Our target is the beta-lactamase hydrolase-like protein phosphatase-like domain-containing protein.

Target sequence: MDIRKIDDSISVAPQIAIEDVAEIARLGFRTLVANRPDQEESGQPAMADIEAAAKEQGLDWVYMPVESGNITDQDVERFAPMIRDAEKPVLAFCRSGTRCTVLWALSSARDHQPEEILSRARNAGYDITGLIPRLMQQAGKR

Starting binder: NEEEEEREERLKRLFKLFMDYLKRKFRKHYKENPKKAMELKRRVEEEVKKLREEGMSYKDFFKDMYHIVDDIILED

The predicted pose of the binder on its target:
């Protein structure tokens, strides 16, 4: 299991296994978010099985899938209040953690400068420098 | 004024980071799809020319880049 911390409120990860959920709870996470569609890839754990494991451990579960290569402004508008209101710390996962990081970055653009967002993502292991034009667009909505 | 100068300097830093990123992605994409990579390069070079020679602001450059490079970020 490869947990990548963005800040004290949220970490991201690649696809987790069902058996990882108990350790996620033991590490102190309160909310588990899936940003990957169910059945996206052969051999992928069923989201229903991950959900059941999360509930068994007392974790809040959020299923909010987004398509790789098509994270819309509407997706960001749904993600932002969900993360704001979720019990922290949050662990979000998708296939590689990239979609989760992009959602976090875009939802943070109103509150943080692009350089700070890029730095936090980089420290978690994600190069989202190509997102700069979109981060600038989101900041302009403030 | 100082606020405008600070904003301009921040935009210049973001421009440098973004252009370095595009160079790295261009090399990768060229190996995978030379035709698409060369078209992307041509469009980017047209925008850089506007910035450097035709008075385009960094703000407008990034607005145009938003429409040109959306695909690059999310393919990974």
């Amino acid at each position: 299991m490869d947990i990548r911390k963005i800040d004290d409120s949220i970490s991201v990860a690649p696809q987790i296994a069902i058996e990882d959920v108990a350790e996620i709870a033991r590490l102190g996470f309160r909310t588990l978010v899936a940003n990957r569609p169910d059945q996206e890839e052969s051999g992928q754990p069923a989201m229903a099985d991950i959900e059941a494991a999360a509930k068994e451990q007392g974790l809040d579960w959020v299923y909010m899938p987004v398509e790789s290569g098509n994270i819309t402004d509407q997706d960001v508008e749904r993600f932002a209040p969900m993360i704001r209101d979720a019990e922290k710390p949050v662990l979000a996962f998708c296939r590689s953690g990239t979609r989760c990081t992009v959602l976090w970055a875009l939802s943070s653009a109103r509150d943080h400068q692009p350089e700070e967002i890029l730095s936090r993502a980089r420290n978690a292991g994600y190069d989202i420098t190509g997102l700069i034009p979109r981060l600038m667009q989101q900041a302009g909505k403030r | 004024n100082e606020e405008e100068e600070e904003r301009e300097e921040r935009l210049k830093r973001l421009f440098k980071l973004f252009m370095d990123y595009l160079k790295r992605k261009f090399r990768k994409h060229y190996k995978e799809n030379p035709k698409k990579a060369m078209e992307l390069k041509r469009r980017v070079e047209e925008e850089v020319k506007k910035l450097r020679e035709e008075g385009m602001s960094y703000k407008d450059f990034f607005k145009d880049m938003y429409h040109i490079v959306d695909d690059i970020i999310l393919e990974d």

Every structure here is predicted, and every verdict on binding is computed from those models rather than measured.

## Mutant 1

We begin with L17I, Y21H, Y66N and I73F. On the binder's first helix, L17 grazes the target and Y21 lies against target D127, T129 and G130. On its third, Y66 meets target P133 and R134, and I73 covers target G130 and L131.

This mutant ranks lower than the start. H21 and N66 make hydrogen bonds, but F73 loses steady contact and binder R24 loses its salt bridge to target D127. Perhaps the new bonds cannot repay those losses.

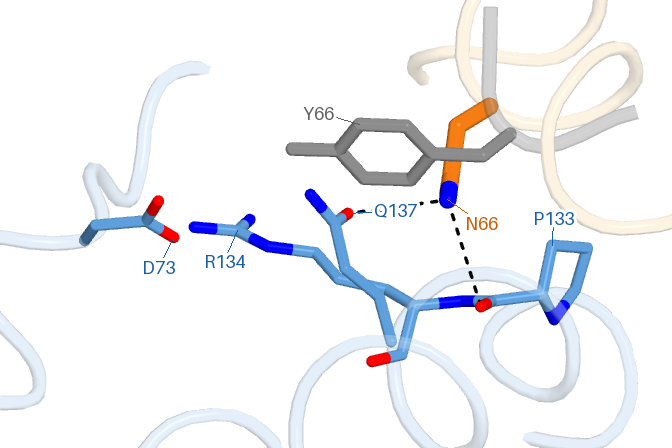
Y66N, with the old side chain gray, the new one orange, and target D73, P133, R134 and Q137 blue. Here and below, any dashes link polar atoms that lie close in one sampled model; the text goes by what most predictions agree on, which may be fewer bonds.

## Mutant 2

Back at the start, we try L14K, Y21A, M65F and L74R. Binder L14 rests on target P114, E115 and I132, M65 on target P133, and L74 on target V102.

Predicted affinity falls sharply. The model cannot place the binder reliably. Putting charges where two leucines pack is one plausible cause.

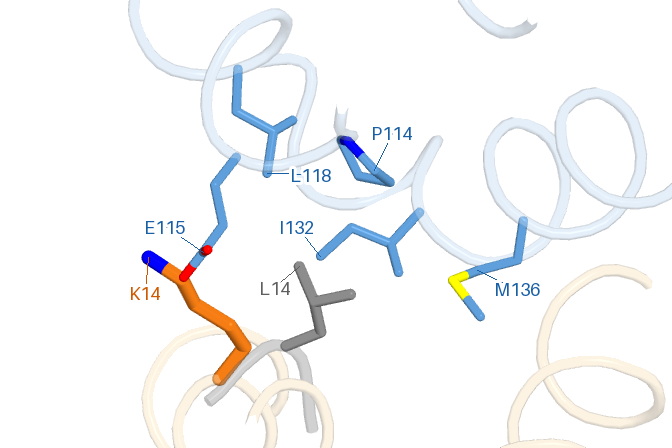
L14K, overlaid on the earlier pose, near target P114, E115 and I132.

## Mutant 3

Now take M65Q alone, changing the methionine against target P133.

It ranks lower. Glutamine still reaches the proline, but binder Y66 leaves it and L74 leaves target V102, despite gains nearby. The nonpolar proline ring probably suits methionine better than an amide.

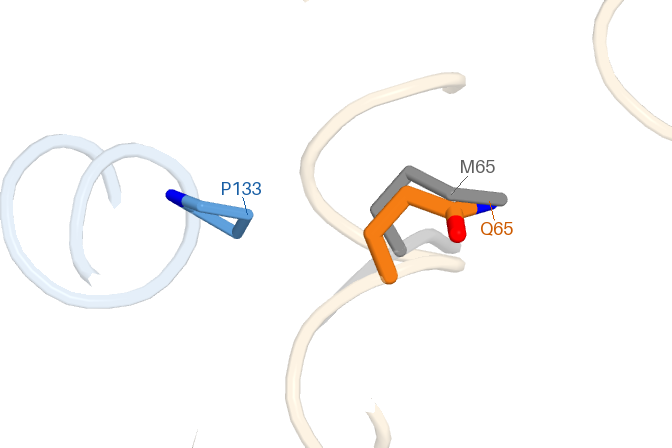
M65Q beside target P133.

## Mutant 4

Next come R10S, F18R, Y21V and D70E. Binder R10 and D70 make little contact, whereas F18, one turn from Y21, sits on target G130, I132 and P133.

The mutant is predicted to bind far more weakly, and its placement is uncertain. Arginine seems ill suited to that uncharged patch, though four substitutions share the blame.

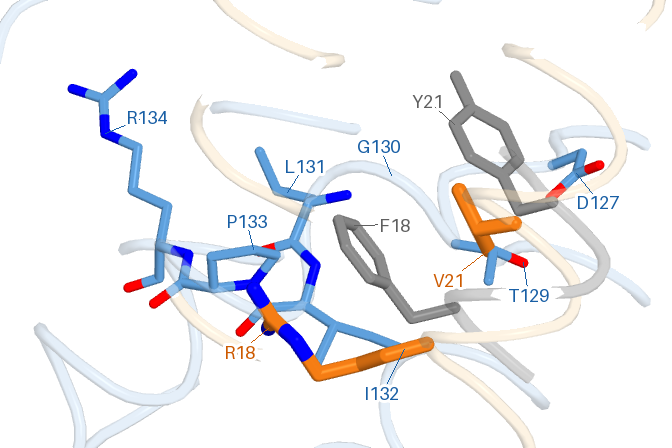
F18R and Y21V, overlaid on the earlier pose, near target T129, G130, I132 and P133.

## Mutant 5

L14Q, Y66M, I73V and L74F alter the binder's contacts with target I132, R134, L131 and V102, respectively.

Together they rank far lower. M66 adds target Q137, but Q14 keeps only target P114, and V73 only target G130. F74 shifts to target L131, losing a backbone hydrogen bond to target G69. Thinner nonpolar packing may explain the result.

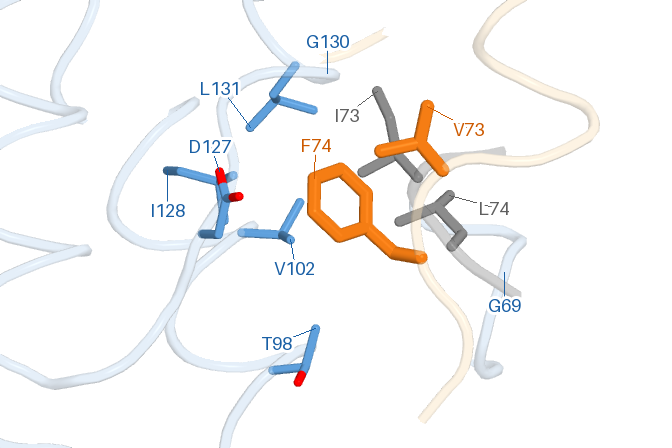
L74F and I73V near target G69, V102, G130 and L131.

## Mutant 6

What about Y21R, R24K, F62W and Y66E? These change both interface tyrosines, the arginine paired with target D127, and the phenylalanine nestled against target I132, P133 and M136.

Predicted affinity drops steeply. No dependable arrangement emerges, so contacts cannot tell us why.

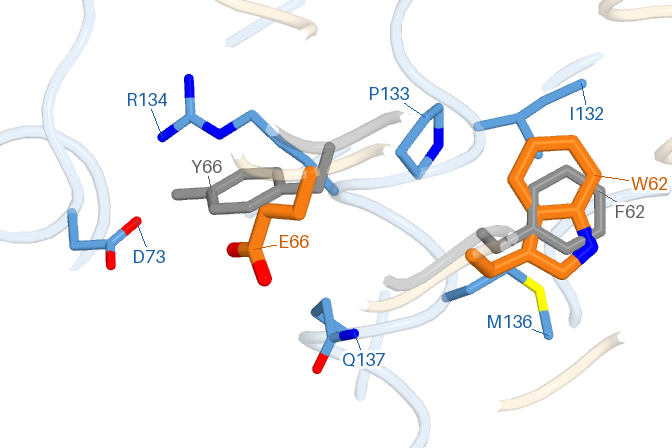
F62W and Y66E with target I132, P133, R134 and M136.

## Mutant 7

Here we have Y21W, F62I, I73N and L74Q. The old aromatics cover target G130 and P133, while the other two residues reach target L131 and V102.

This mutant ranks far below the start. Neither N73 nor Q74 holds a contact, I62 misses target I132, and W21 misses target D127. The two amides probably match that nonpolar surface poorly.

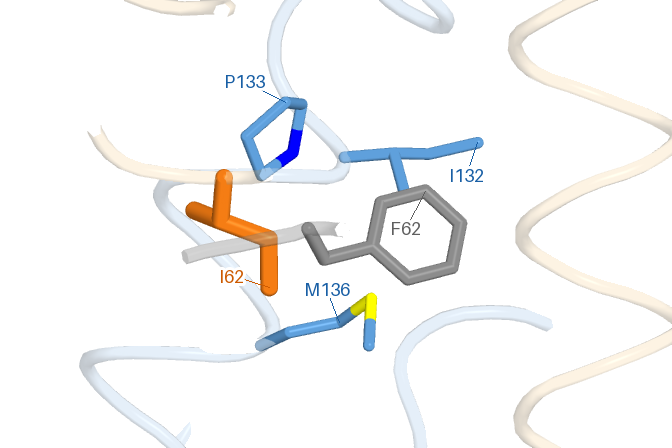
F62I against target I132, P133 and M136.

## Mutant 8

L14F, Y21Q, M65R and I73N replace binder residues touching target I132, T129, P133 and L131, respectively.

Binding is predicted to be much weaker. The binder's position is unresolved, so we can only suspect the three polar replacements.

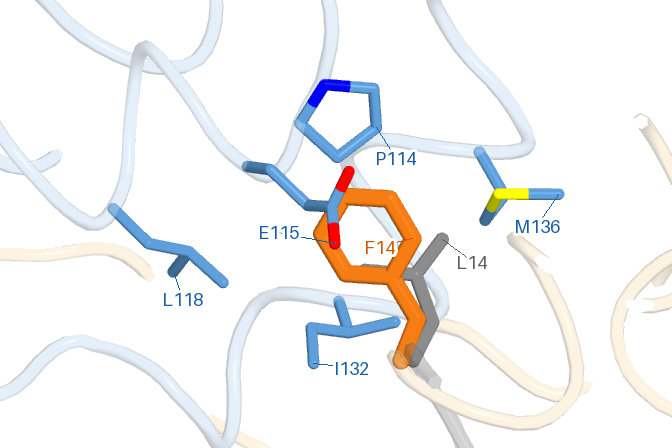
L14F, overlaid on the earlier pose, near target P114, I132 and M136.

## Mutant 9

Consider Y66W, which enlarges the ring lying on target P133 and R134.

Predicted affinity falls. Tryptophan keeps only the arginine contact, while binder I73 leaves target L131 and L74 leaves target V102. The extra bulk may nudge the third helix aside.

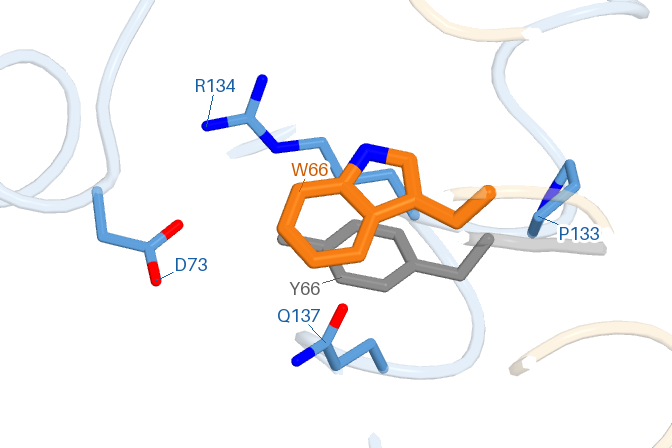
Y66W among target D73, P133, R134 and Q137.

## Mutant 10

Now we combine R10Q, L14W, R24M and Y66K. Binder R10 brushes target Q113 and E115, close to where L14 packs; R24 pairs with target D127, and Y66 leans on target P133 and R134.

The mutant ranks lower, and it docks differently. W14 finds a broad patch including target A109, I117 and L135, and Q10 hydrogen-bonds to the target backbone, but M24 has no stable partner. The new contacts apparently fail to compensate for the old arrangement.

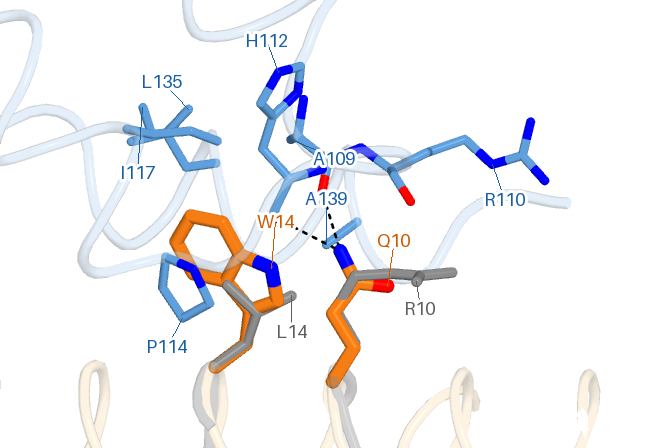
L14W and R10Q, with the old binder overlaid on the new pose, near target A109, R110, I117 and L135.

## Mutant 11

Next are L11Y, R13W, L74P and D76N. Binder L11 touches target M136 and R13 pairs with target E115, while L74 and D76 make backbone hydrogen bonds with target G69 and R95.

This one is predicted to bind more weakly. P74 disengages, and neighboring I73 loses its packing. Proline lacks a backbone NH and may distort the end of the helix.

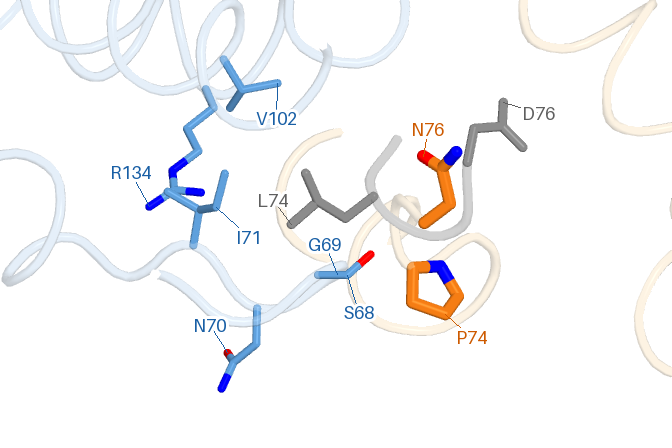
D76N and L74P near target S68, G69 and V102.

## Mutant 12

E75I changes a glutamate in the binder's tail that has no lasting target contact.

Predicted affinity rises, making this the best design so far. I75 takes over target V102 from binder L74, and Y66 gains target Q137, though I73 leaves target G130. A branched hydrocarbon likely suits the valine better than a carboxylate does. We carry E75I forward.

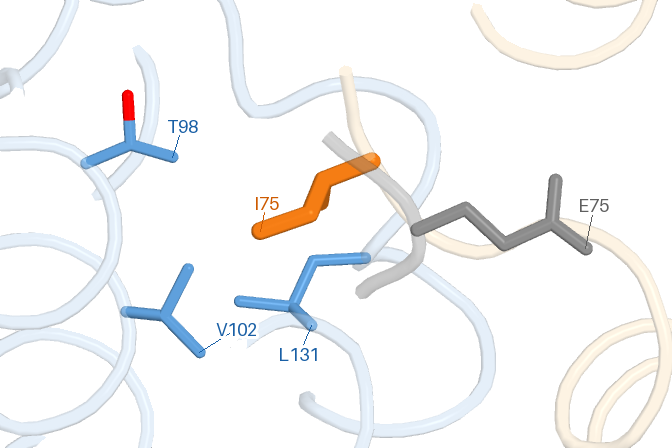
E75I, with the old binder overlaid on the new pose, near target T98, V102 and L131.

## Mutant 13

On that background, F18L replaces the ring spanning target G130, I132 and P133.

It ranks far lower. Leucine reaches only the proline, which binder F62 now leaves. Glycine has no side chain, so a flat ring can probably lie close against the backbone here in a way leucine cannot.

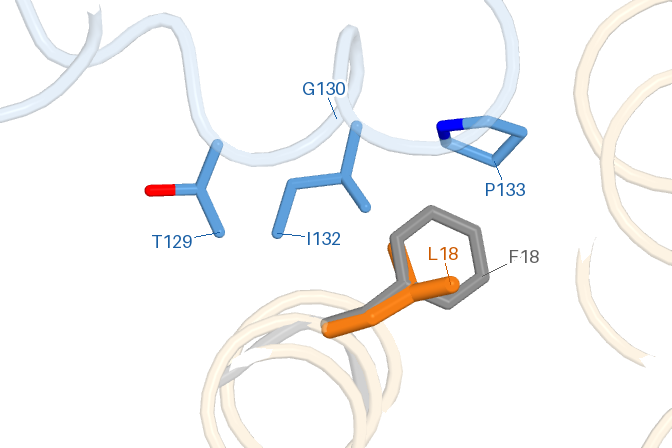
F18L beside target T129, G130, I132 and P133.

## Mutant 14

Now take Y21W, L22A, Y66E and I68N. Binder Y21 touches target D127, T129 and G130, and Y66 touches target P133, R134 and Q137. Neither L22 nor I68 contacts the target consistently.

The mutant is predicted to bind more tightly, so all four join E75I in the best design so far. W21 covers target T129 and G130. E66 lies against target R134 and Q137, where the arginine's charge may offset repulsion from target D73. The first helix also trades contacts: L14 moves from target P114 to M136, L17 replaces F18 on target I132, and R13 loses its salt bridge. We cannot credit any single substitution, and both Y21W and Y66E appear in earlier losing combinations.

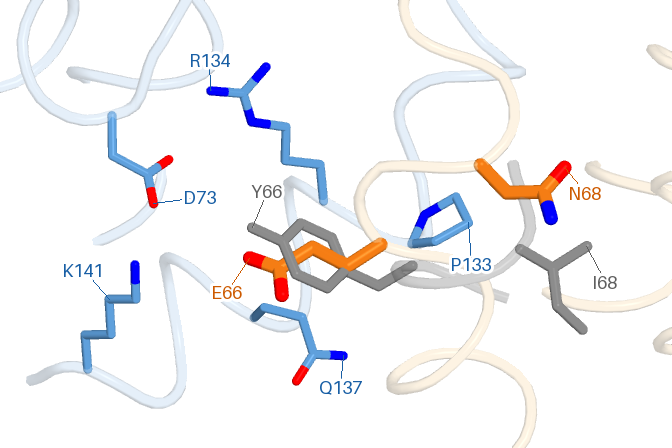
Y66E and I68N near target D73, R134, Q137 and K141.

## Mutant 15

We revisit F18L, now that the phenylalanine packs against just target G130 and P133.

Again predicted affinity plunges. Leucine keeps both partners, but binder H67 leaves target R134 and L74 leaves target R99. Local contacts do not explain so large a drop; the ring may help seat the whole binder.

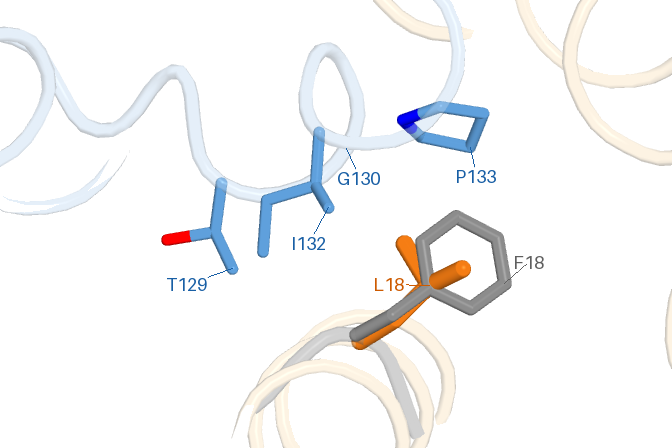
F18L with target T129, G130, I132 and P133.

## Mutant 16

V69A trims a third-helix valine that only skims target G130.

This mutant ranks far lower. Alanine skims the glycine too, yet binder L17, L74 and D76 lose contacts with target I132, R99 and T98, respectively. Valine may brace the binder's helices, although that is conjecture.

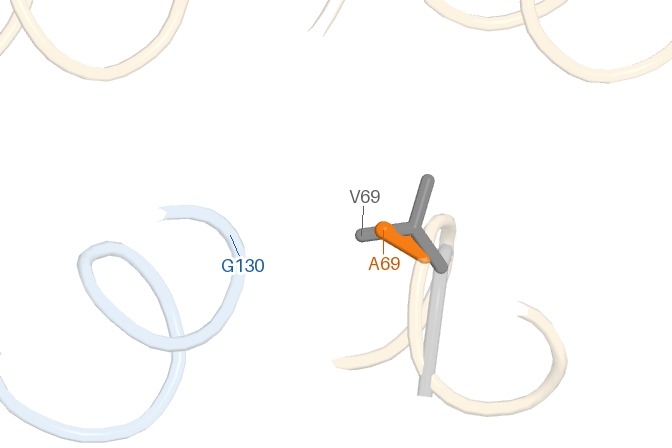
V69A beside target G130.

## Mutant 17

Here we make R10H, F18H, E66P and D70E. Binder R10 and D70 now form salt bridges with target E115 and R134, respectively. F18 covers target G130 and P133, and E66 meets target R134 and Q137.

The combination is predicted to bind far more weakly. H18 keeps its neighbors and H10 hydrogen-bonds to target E115, but both salt bridges vanish, and P66 and E70 disengage. Lost charge pairing, a more polar ring and a proline within a helix could all contribute.

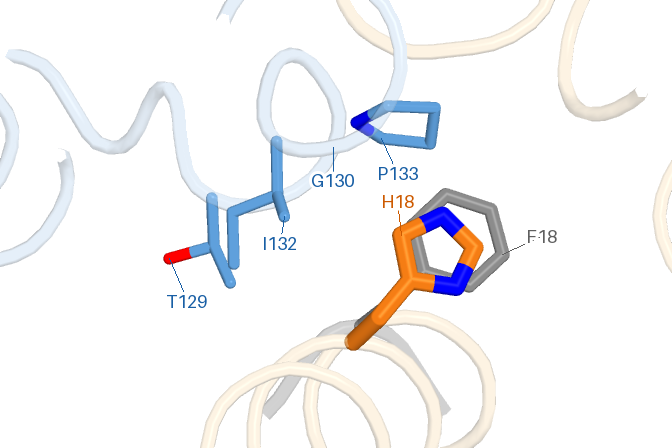
F18H against target T129, G130, I132 and P133.

## What the predictions favor

The overall best is mutant 14, carrying Y21W, L22A, Y66E, I68N and E75I. It ranks far above the start, with a confidently modelled interface.

Final binder: NEEEEEREERLKRLFKLFMDWAKRKFRKHYKENPKKAMELKRRVEEEVKKLREEGMSYKDFFKDMEHNVDDIILID

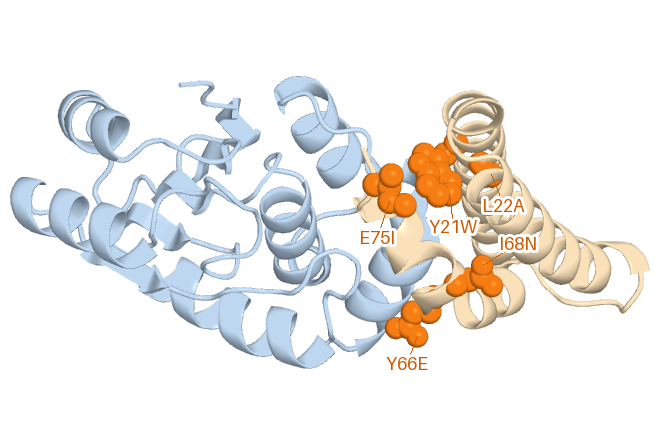
The final complex, with the target pale blue, the binder pale orange, and side chains changed from the start as orange spheres.

The predictions favor nonpolar cover along target T129 to P133 and at M136. Single substitutions make the clearest case: on the binder, prefer phenylalanine to leucine at 18, methionine to glutamine at 65, and valine to alanine at 69. Isoleucine beats glutamate at 75, although L74 is the residue on target V102 in the final model.

Combined substitutions suggest, less firmly, hydrophobic side chains at binder 14, 62, 73 and 74, and a large aromatic at 21. Around that core, binder R10, R24 and D70 pair with target E115, D127 and R134. Binder position 66 accepts glutamate in suitable company, while tryptophan alone ranks lower. The models favor keeping charges and amides off the core positions, and proline out of the third helix.